The target is a DUF7673 domain-containing protein from Hyphomicrobiales.

Target sequence: MDETTRAAFERLLTIARSDTGQSRRVADFILAWWNAMDLGGFDIADLFAVDEAIARDMATVFAYVASRPVAEYPEAYRTEIEDVIQQWRPDVWAKATEAV

Starting minibinder sequence: GEKKLKKRFEKEAEKLVNKEFPKIDGKFDSIDTANVGENEYGVMVEFHEKGKRKKVQVAVKVDDDNNITKMEIHEQPSVV

Modelled complex:
């Protein structure tokens, strides 16, 4: 992951870990990359409901993912992403930890 | 043709996935192949293992004659 993409992703991750309406939409974006099958997808219409800077960072990250021929996930950020899951998908988190 | 080529890559990907995940519940839920770059294919495989849904991409790299030169499994992260 190049520095520009990493910086964009880290800004998004910081926003997702706060508690606003845009934070929820950013969390949807991050979790869709992590595991949309279990955590839900990202509604593209939410690009109209986030600040322009946030939408630009999403576009940067999405362009990076789209350019990967090999499936790649932001596994270096697992701890932070698990916090996002606990905050924005608490029922999924509870069910998954119960089965462990 | 391209359909035959993708089916060949799917067959090789199935062998690798079954080797790496020996406790798959029944048959795969789905298997699909895309051309994801020059001489690169992705075989997306969805299945259940011990009751848990799993998604993996088998990354297939080929030479100019479409001989497989590399295959790797890339697993979607779990929730936990």
């Amino acid at each position: 992951m190049d520095e520009t993409t990493r910086a964009a992703f880290e800004r998004l991750l910081t926003i997702a870990r706060s508690d606003t309406g845009q934070s929820r939409r950013v969390a949807d974006f991050i979790l869709a990359w992590w595991n949309a099958m279990d955590l839900g997808g990202f509604d593209i219409a939410d690009l109209f409901a986030v600040d322009e800077a946030i939408a630009r960072d999403m576009a940067t990250v999405f362009a990076y993912v789209a350019s990967r021929p090999v499936a790649e996930y932001p596994e270096a950020y697992r701890t932070e992403i698990e916090d996002v899951i606990q905050q924005w998908r608490p029922d999924v988190w509870a069910k998954a930890t119960e089965a462990v | 043709g391209e359909k035959k080529l993708k089916k060949r890559f799917e067959k090789e990907a199935e062998k690798l996935v079954n080797k790496e995940f020996p406790k798959i519940d029944g048959k795969f839920d789905s298997i699909d192949t895309a051309n994801v770059g020059e001489n690169e294919y992705g075989v997306m495989v969805e299945f259940h293992e011990k009751g848990k849904r799993k998604k993996v991409q088998v990354a297939v790299k080929v030479d100019d004659d479409n001989n497989i030169t590399k295959m790797e499994i890339h697993e979607q992260p779990s929730v936990v």

All structures and binding outcomes described here are computed predictions, not measurements.

The first variant carries V36I/Q76M/P77A/V79F, and relative to the starting design its predicted binding deteriorates. Before the edits, binder V36 on strand 1 rests on target P69. In the binder's C-terminal tail, Q76 lies against target N35 and Y73, P77 against target W34, Y73 and E75, and V79 among target D38, L39, I85, V92 and A96. Phenylalanine may be too large for that pocket, and losing proline may loosen the tail, but the variant cannot be placed reliably and no edit is isolated. The starting design remains the current lead.

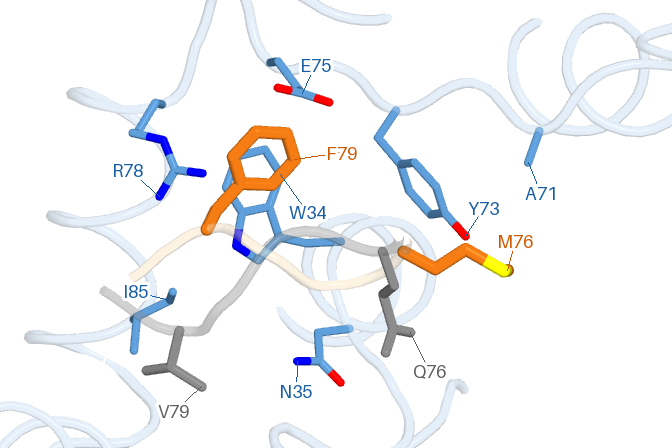
V79F and Q76M are overlaid on the earlier design's pose near target W34, N35, Y73 and I85, with old side chains gray, new ones orange and target residues blue. Throughout, dashed lines are the polar contacts of just the one model drawn; the text goes by what most predictions agree on, which may be fewer bonds.

The A59V variant is predicted to bind more weakly than the current lead. Binder A59, on strand 3, meets target V70 with only a methyl group. The variant has no dependable modelled arrangement, but a reasonable inference is that branched valine needs more room than this spot offers.

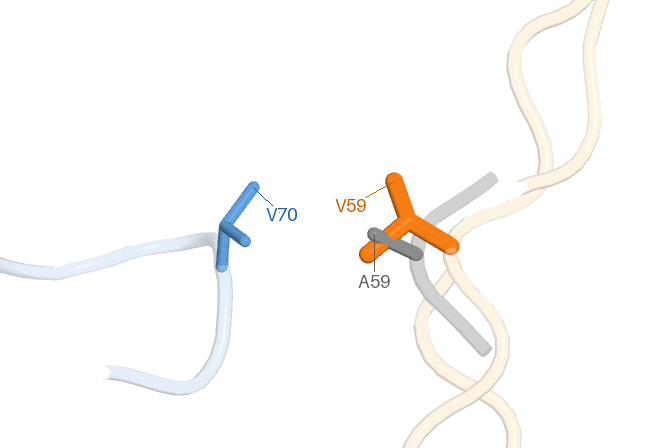
Binder edit A59V is shown beside target V70.

E46Y/A59S/E75I/V80T is classed as neutral for predicted affinity and is not kept. On the binder's strands, position 46 loses its faint contact with target M37, S59 only grazes target V70, and I75 still brushes target Y73. In the tail, T80 keeps valine's contacts with target W93 and A96 and adds a hydrogen bond from its backbone to target R78. Small gains and losses may cancel.

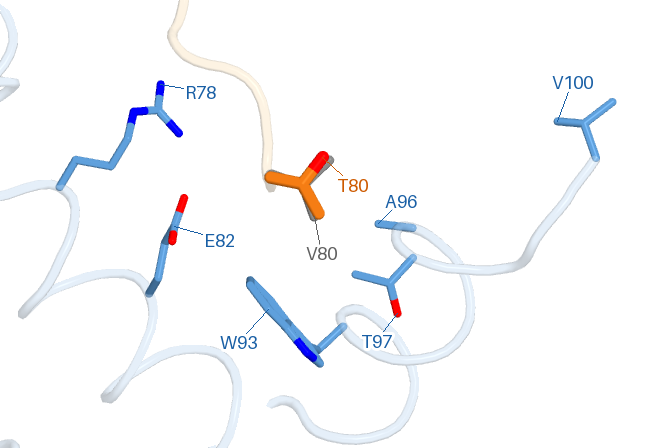
V80T is shown with target R78, W93, A96 and T97.

With K55N/H74S, computed binding stays level. On binder strand 3, the shorter N55 gives up most of lysine's contact with target M37. On strand 4, S74 trades histidine's contact with target V70 for contact with target A71, including a hydrogen bond to that residue's backbone. The new bond may offset the lost packing, and the current lead is unchanged.

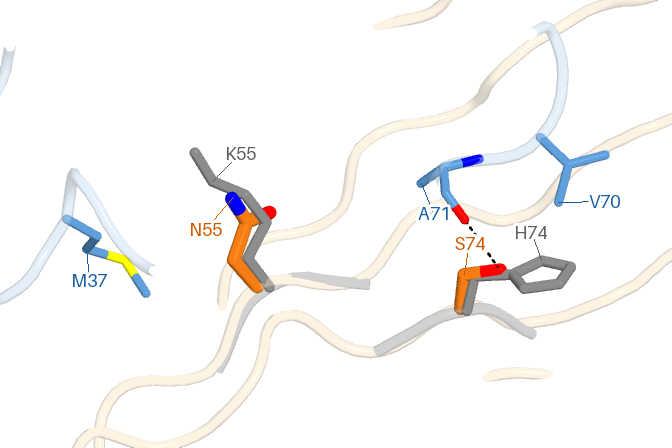
H74S and K55N appear with target M37, V70 and A71.

Q57W appears to compromise predicted binding. Binder Q57, on strand 3, hydrogen-bonds to the backbone of target P69 and A71 while lying against V70 and A71. Where the tryptophan would sit is uncertain, but its bulky ring cannot reproduce the paired donor and acceptor of a glutamine amide, which probably suit this exposed stretch of backbone.

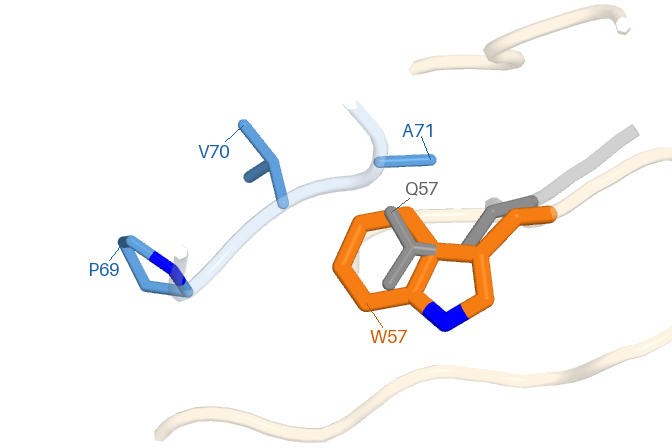
Q57W is shown against target P69, V70 and A71.

The E40Q/E46D/K55S/Q76E variant's engagement with the target is expected to remain steady. In the current lead, binder E40 contacts target P69, binder E46 and K55 sit by target M37, and binder Q76 meets target N35 and Y73. These positions seem to tolerate this set of polar replacements, though without a trustworthy model of the complex the contacts cannot say why. The edits are not carried forward.

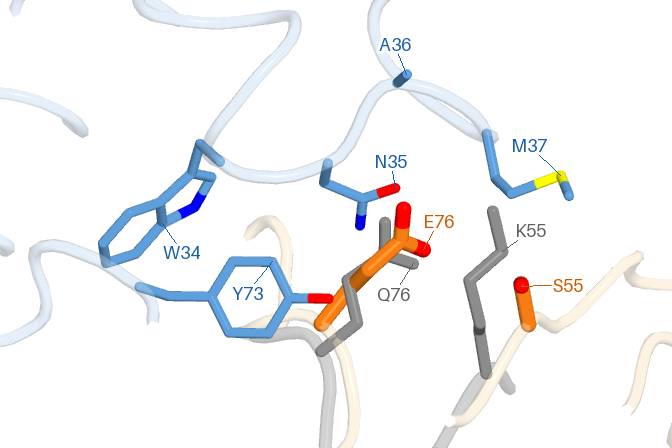
Q76E and K55S are drawn with target N35, M37 and Y73.

For V79I, predicted binding is essentially unchanged from the current lead, which stays in place. Isoleucine keeps the branched, nonpolar character of binder V79, which plausibly suits the pocket lined by target L39, I85, V92 and A96. Its placement is unresolved, so there is no evidence that the extra carbon fills useful space.

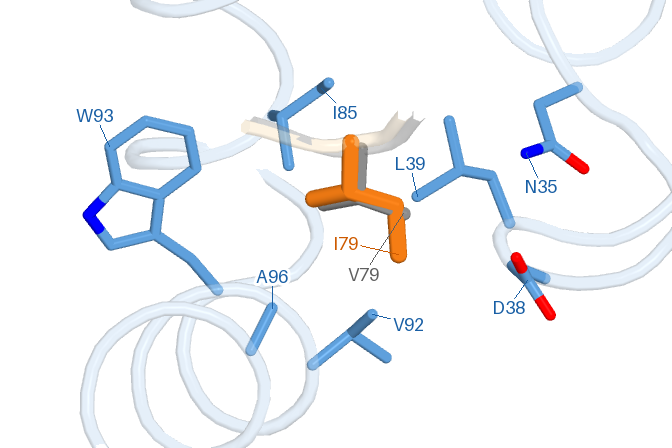
V79I is shown among target L39, I85, V92 and A96.

The K54R/Q57N/H74Y/S78A variant has weaker computed binding than the current lead. Beforehand, binder K54 skims target M37, binder H74 leans on target V70, and the backbone of binder S78 hydrogen-bonds to target W34. Asparagine at binder position 57 keeps an amide but may be too short to reach the backbone of target P69 and A71. That reading is tentative, since the edits come together and yield no reliable structure.

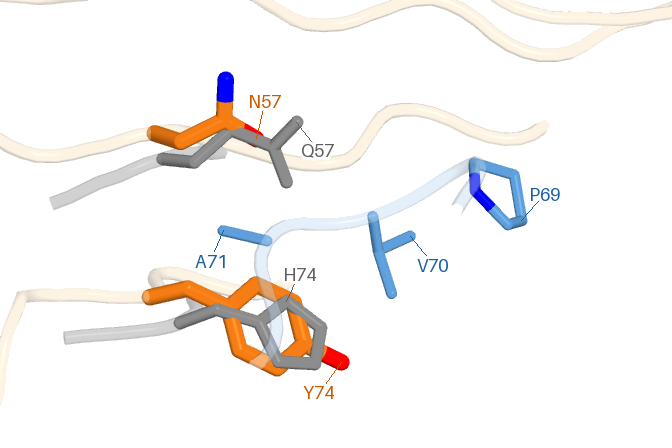
Q57N and H74Y appear beside target P69, V70 and A71.

E46Q is classed as affinity-enhancing in the prediction and joins the current lead. This strand 2 position of the binder makes only glancing contact with target M37 before and after, while binder V80 picks up a contact with target T97. Removing a charge beside a methionine, whose neighbor is the acidic target D38, may help. However, E46Y also removed that charge within a neutral variant, and the local contacts do not explain the gain.

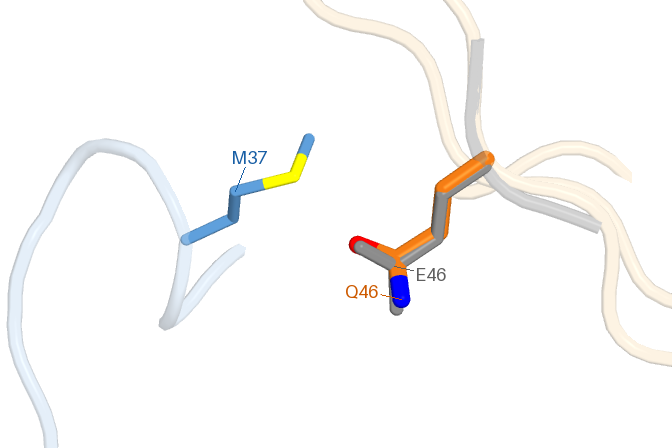
E46Q is shown next to target M37.

Given E40M, predicted binding rises, and the edit is carried forward. On binder strand 2, E40 lies against target P69, whereas M40 only brushes it, so closer packing does not account for the result. The benefit may come from replacing a carboxylate, which is costly to shield from water, with a nonpolar side chain near target P69 and V70.

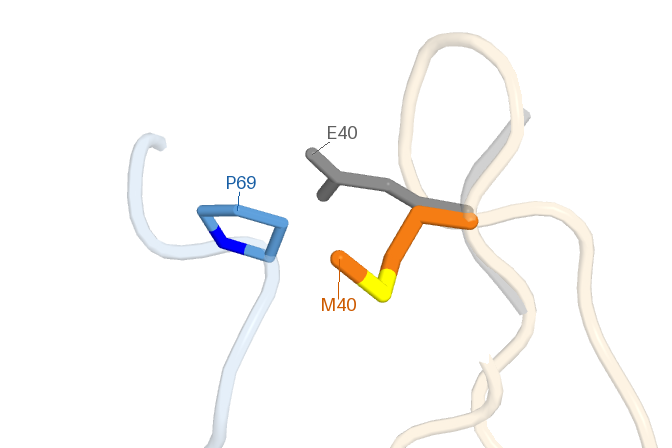
E40M is shown next to target P69.

R53K/Q57S/A59I/V79M appears to compromise predicted binding severely. In the current lead, binder R53 on strand 3 forms a salt bridge with target D38, lies along target M37 and hydrogen-bonds to its backbone. Lysine keeps the charge but lacks arginine's broad bonding group. Among the other binder edits, S57 is probably too short for glutamine's bonds, I59 adds bulk where valine was already unfavorable, and M79 puts a longer chain in the tail's pocket. No credible complex emerges, and the loss cannot be divided among the edits.

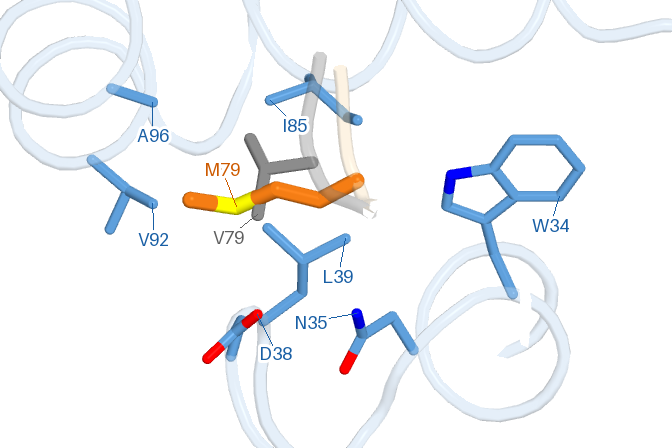
V79M is drawn among target D38, L39, I85, V92 and A96.

With K23G/D25E/K55L/K61Y, modelled engagement likely intensifies, and all four edits enter the current lead. Binder L55 sits against target M37 as lysine did, offering the methionine a fully nonpolar partner. Further along strand 3, Y61 just reaches target V70. Binder M40 now settles onto target P69 and V70, and binder Q46 onto target M37. The binder's loop positions 23 and 25 make no lasting target contact in either form, so the strand edits are the likelier contributors, though neither is tested alone.

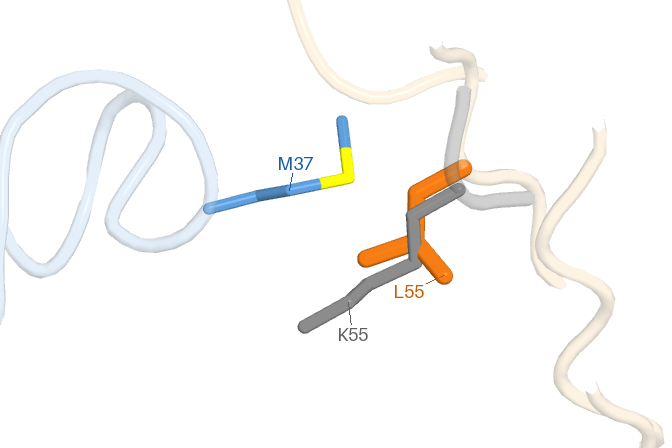
K55L is shown beside target M37.

For K4E/G37A, predicted binding improves on the current lead, and both edits are kept. On binder strand 1, glycine has no stable contact with the target, but alanine's methyl group reaches target P69, joining binder V36 and M40 around the proline ring. Position 4, in the binder's first helix, stays out of contact. The added packing is the natural explanation, although an effect of the charge reversal cannot be excluded.

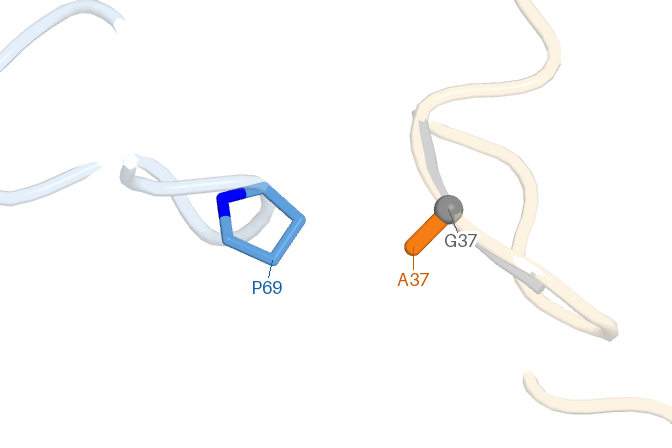
G37A is shown beside target P69.

The T33S/Q46T/K50G/H74Y variant is predicted to bind less strongly than the current lead. The shorter binder T46 retains little of glutamine's contact with target M37, while binder Y74 meets target V70 as histidine does. Binder positions 33 and 50 have no consistent target contact before or after. Thinner cover over target M37 may be responsible, but H74Y has now appeared in two unfavorable variants and could also contribute.

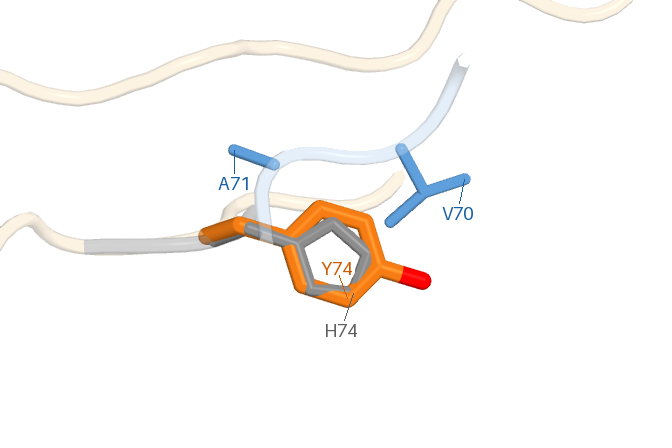
H74Y is drawn with target V70 and A71.

Given M40K, computed binding drops sharply. Binder M40 covers target P69 and V70, whereas lysine scarcely reaches P69. Binder Q57 also loses its hydrogen bond to the backbone of target P69, and binder V80 loses target T97. New contacts from binder A59 to target V70 and binder H74 to target A71 do not compensate. Methionine outperforms both glutamate and lysine here, suggesting that this patch prefers a nonpolar partner to a charge of either sign.

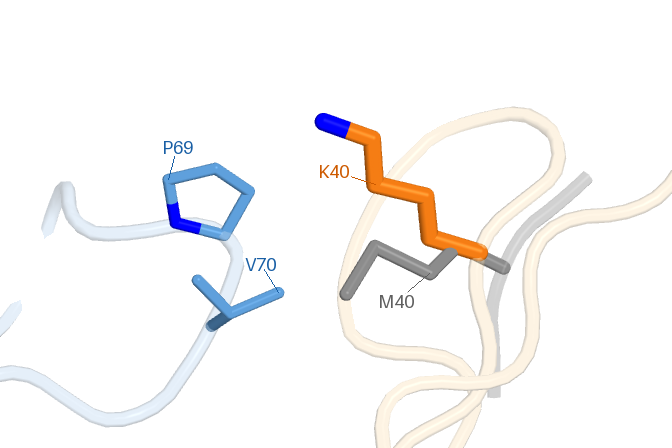
M40K is drawn with target P69 and V70.

Q46L/L55M/Q57Y/V80A appears to weaken predicted binding. Binder Y57 still touches target A71 but makes neither of glutamine's backbone hydrogen bonds. At target M37, binder L46 holds its contact while M55 largely lets go. Binder A80 keeps target W93 and A96 but misses T97, and binder A37 leaves target P69 as binder A59 gains target V70. The lost hydrogen bonds are a plausible cause, in line with Q57W, though reduced packing may add to it.

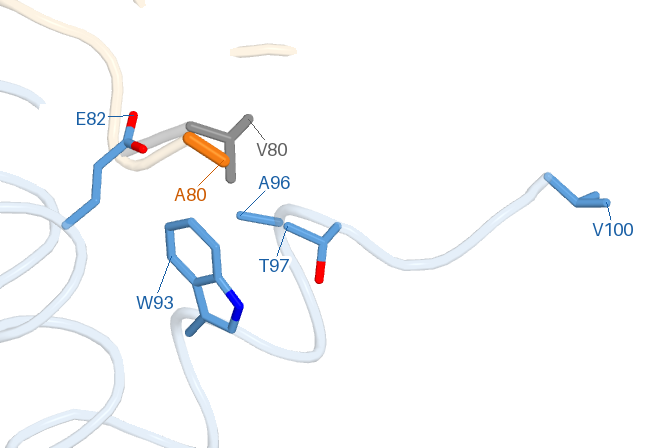
V80A is shown with target W93, A96 and T97.

The V36W/H74L variant's modelled engagement likely fades by a wide margin. In the current lead, binder V36 rests on target P69 and binder H74 on target V70. Tryptophan may overcrowd the group of side chains around the proline, and leucine removes a polar ring from strand 4. The variant's position on the target is too uncertain to distinguish these possibilities, and it is not kept.

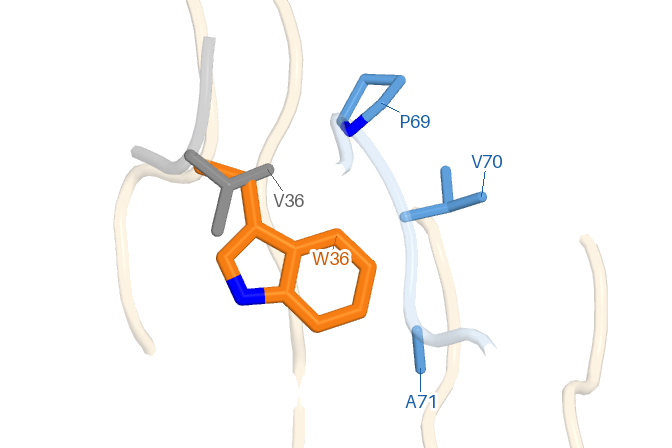
V36W is shown near target P69, V70 and A71.

The best design overall carries K4E/K23G/D25E/G37A/E40M/E46Q/K55L/K61Y. It is predicted to bind far better than the starting design, and its interface is modelled with confidence.

Final sequence: GEKELKKRFEKEAEKLVNKEFPGIEGKFDSIDTANVAENMYGVMVQFHEKGKRKLVQVAVYVDDDNNITKMEIHEQPSVV

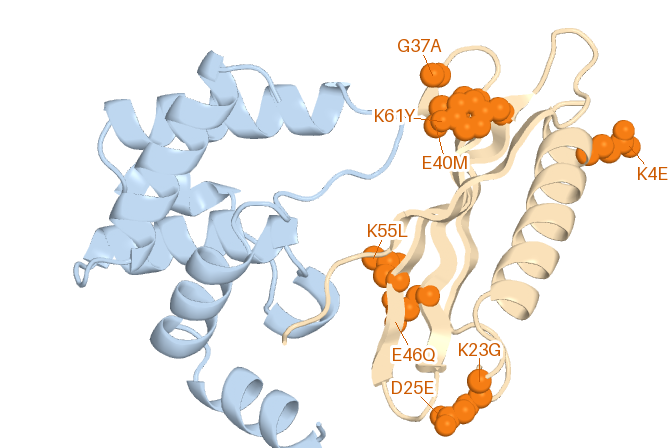
The whole final complex is shown with the target in pale blue, the binder in pale orange and side chains that differ from the start as orange spheres.

The predictions favor a binder that covers three areas of this target. At the target's P69–A71 loop, they favor nonpolar side chains of modest bulk, namely binder V36, A37 and M40, together with Q57 to hydrogen-bond to the loop's backbone. Single edits support methionine at 40, glutamine at 57 and a small residue at 59. Binder H74 adds contact with target V70, with serine tolerated in one combination.

At target M37 and D38, the favored arrangement is binder R53 for the salt bridge and backbone hydrogen bond, with uncharged Q46 and nonpolar L55 against the methionine. Of these, only Q46 is supported by an isolated edit.

Along the binder's tail, the best model retains Q76 and P77 against target Y73, and hydrogen bonds from the backbone of binder P77 and S78 to target N35 and W34, respectively. Valine or isoleucine suits binder position 79, in the pocket around target L39, I85 and V92, while binder V80 covers target W93, A96 and T97.

The predictions argue against a charge at binder position 40, replacing Q57, and branched bulk at 59. More tentatively, since these edits come only in groups, they also disfavor large aromatic side chains at binder positions 36 and 79, and tyrosine or leucine at 74.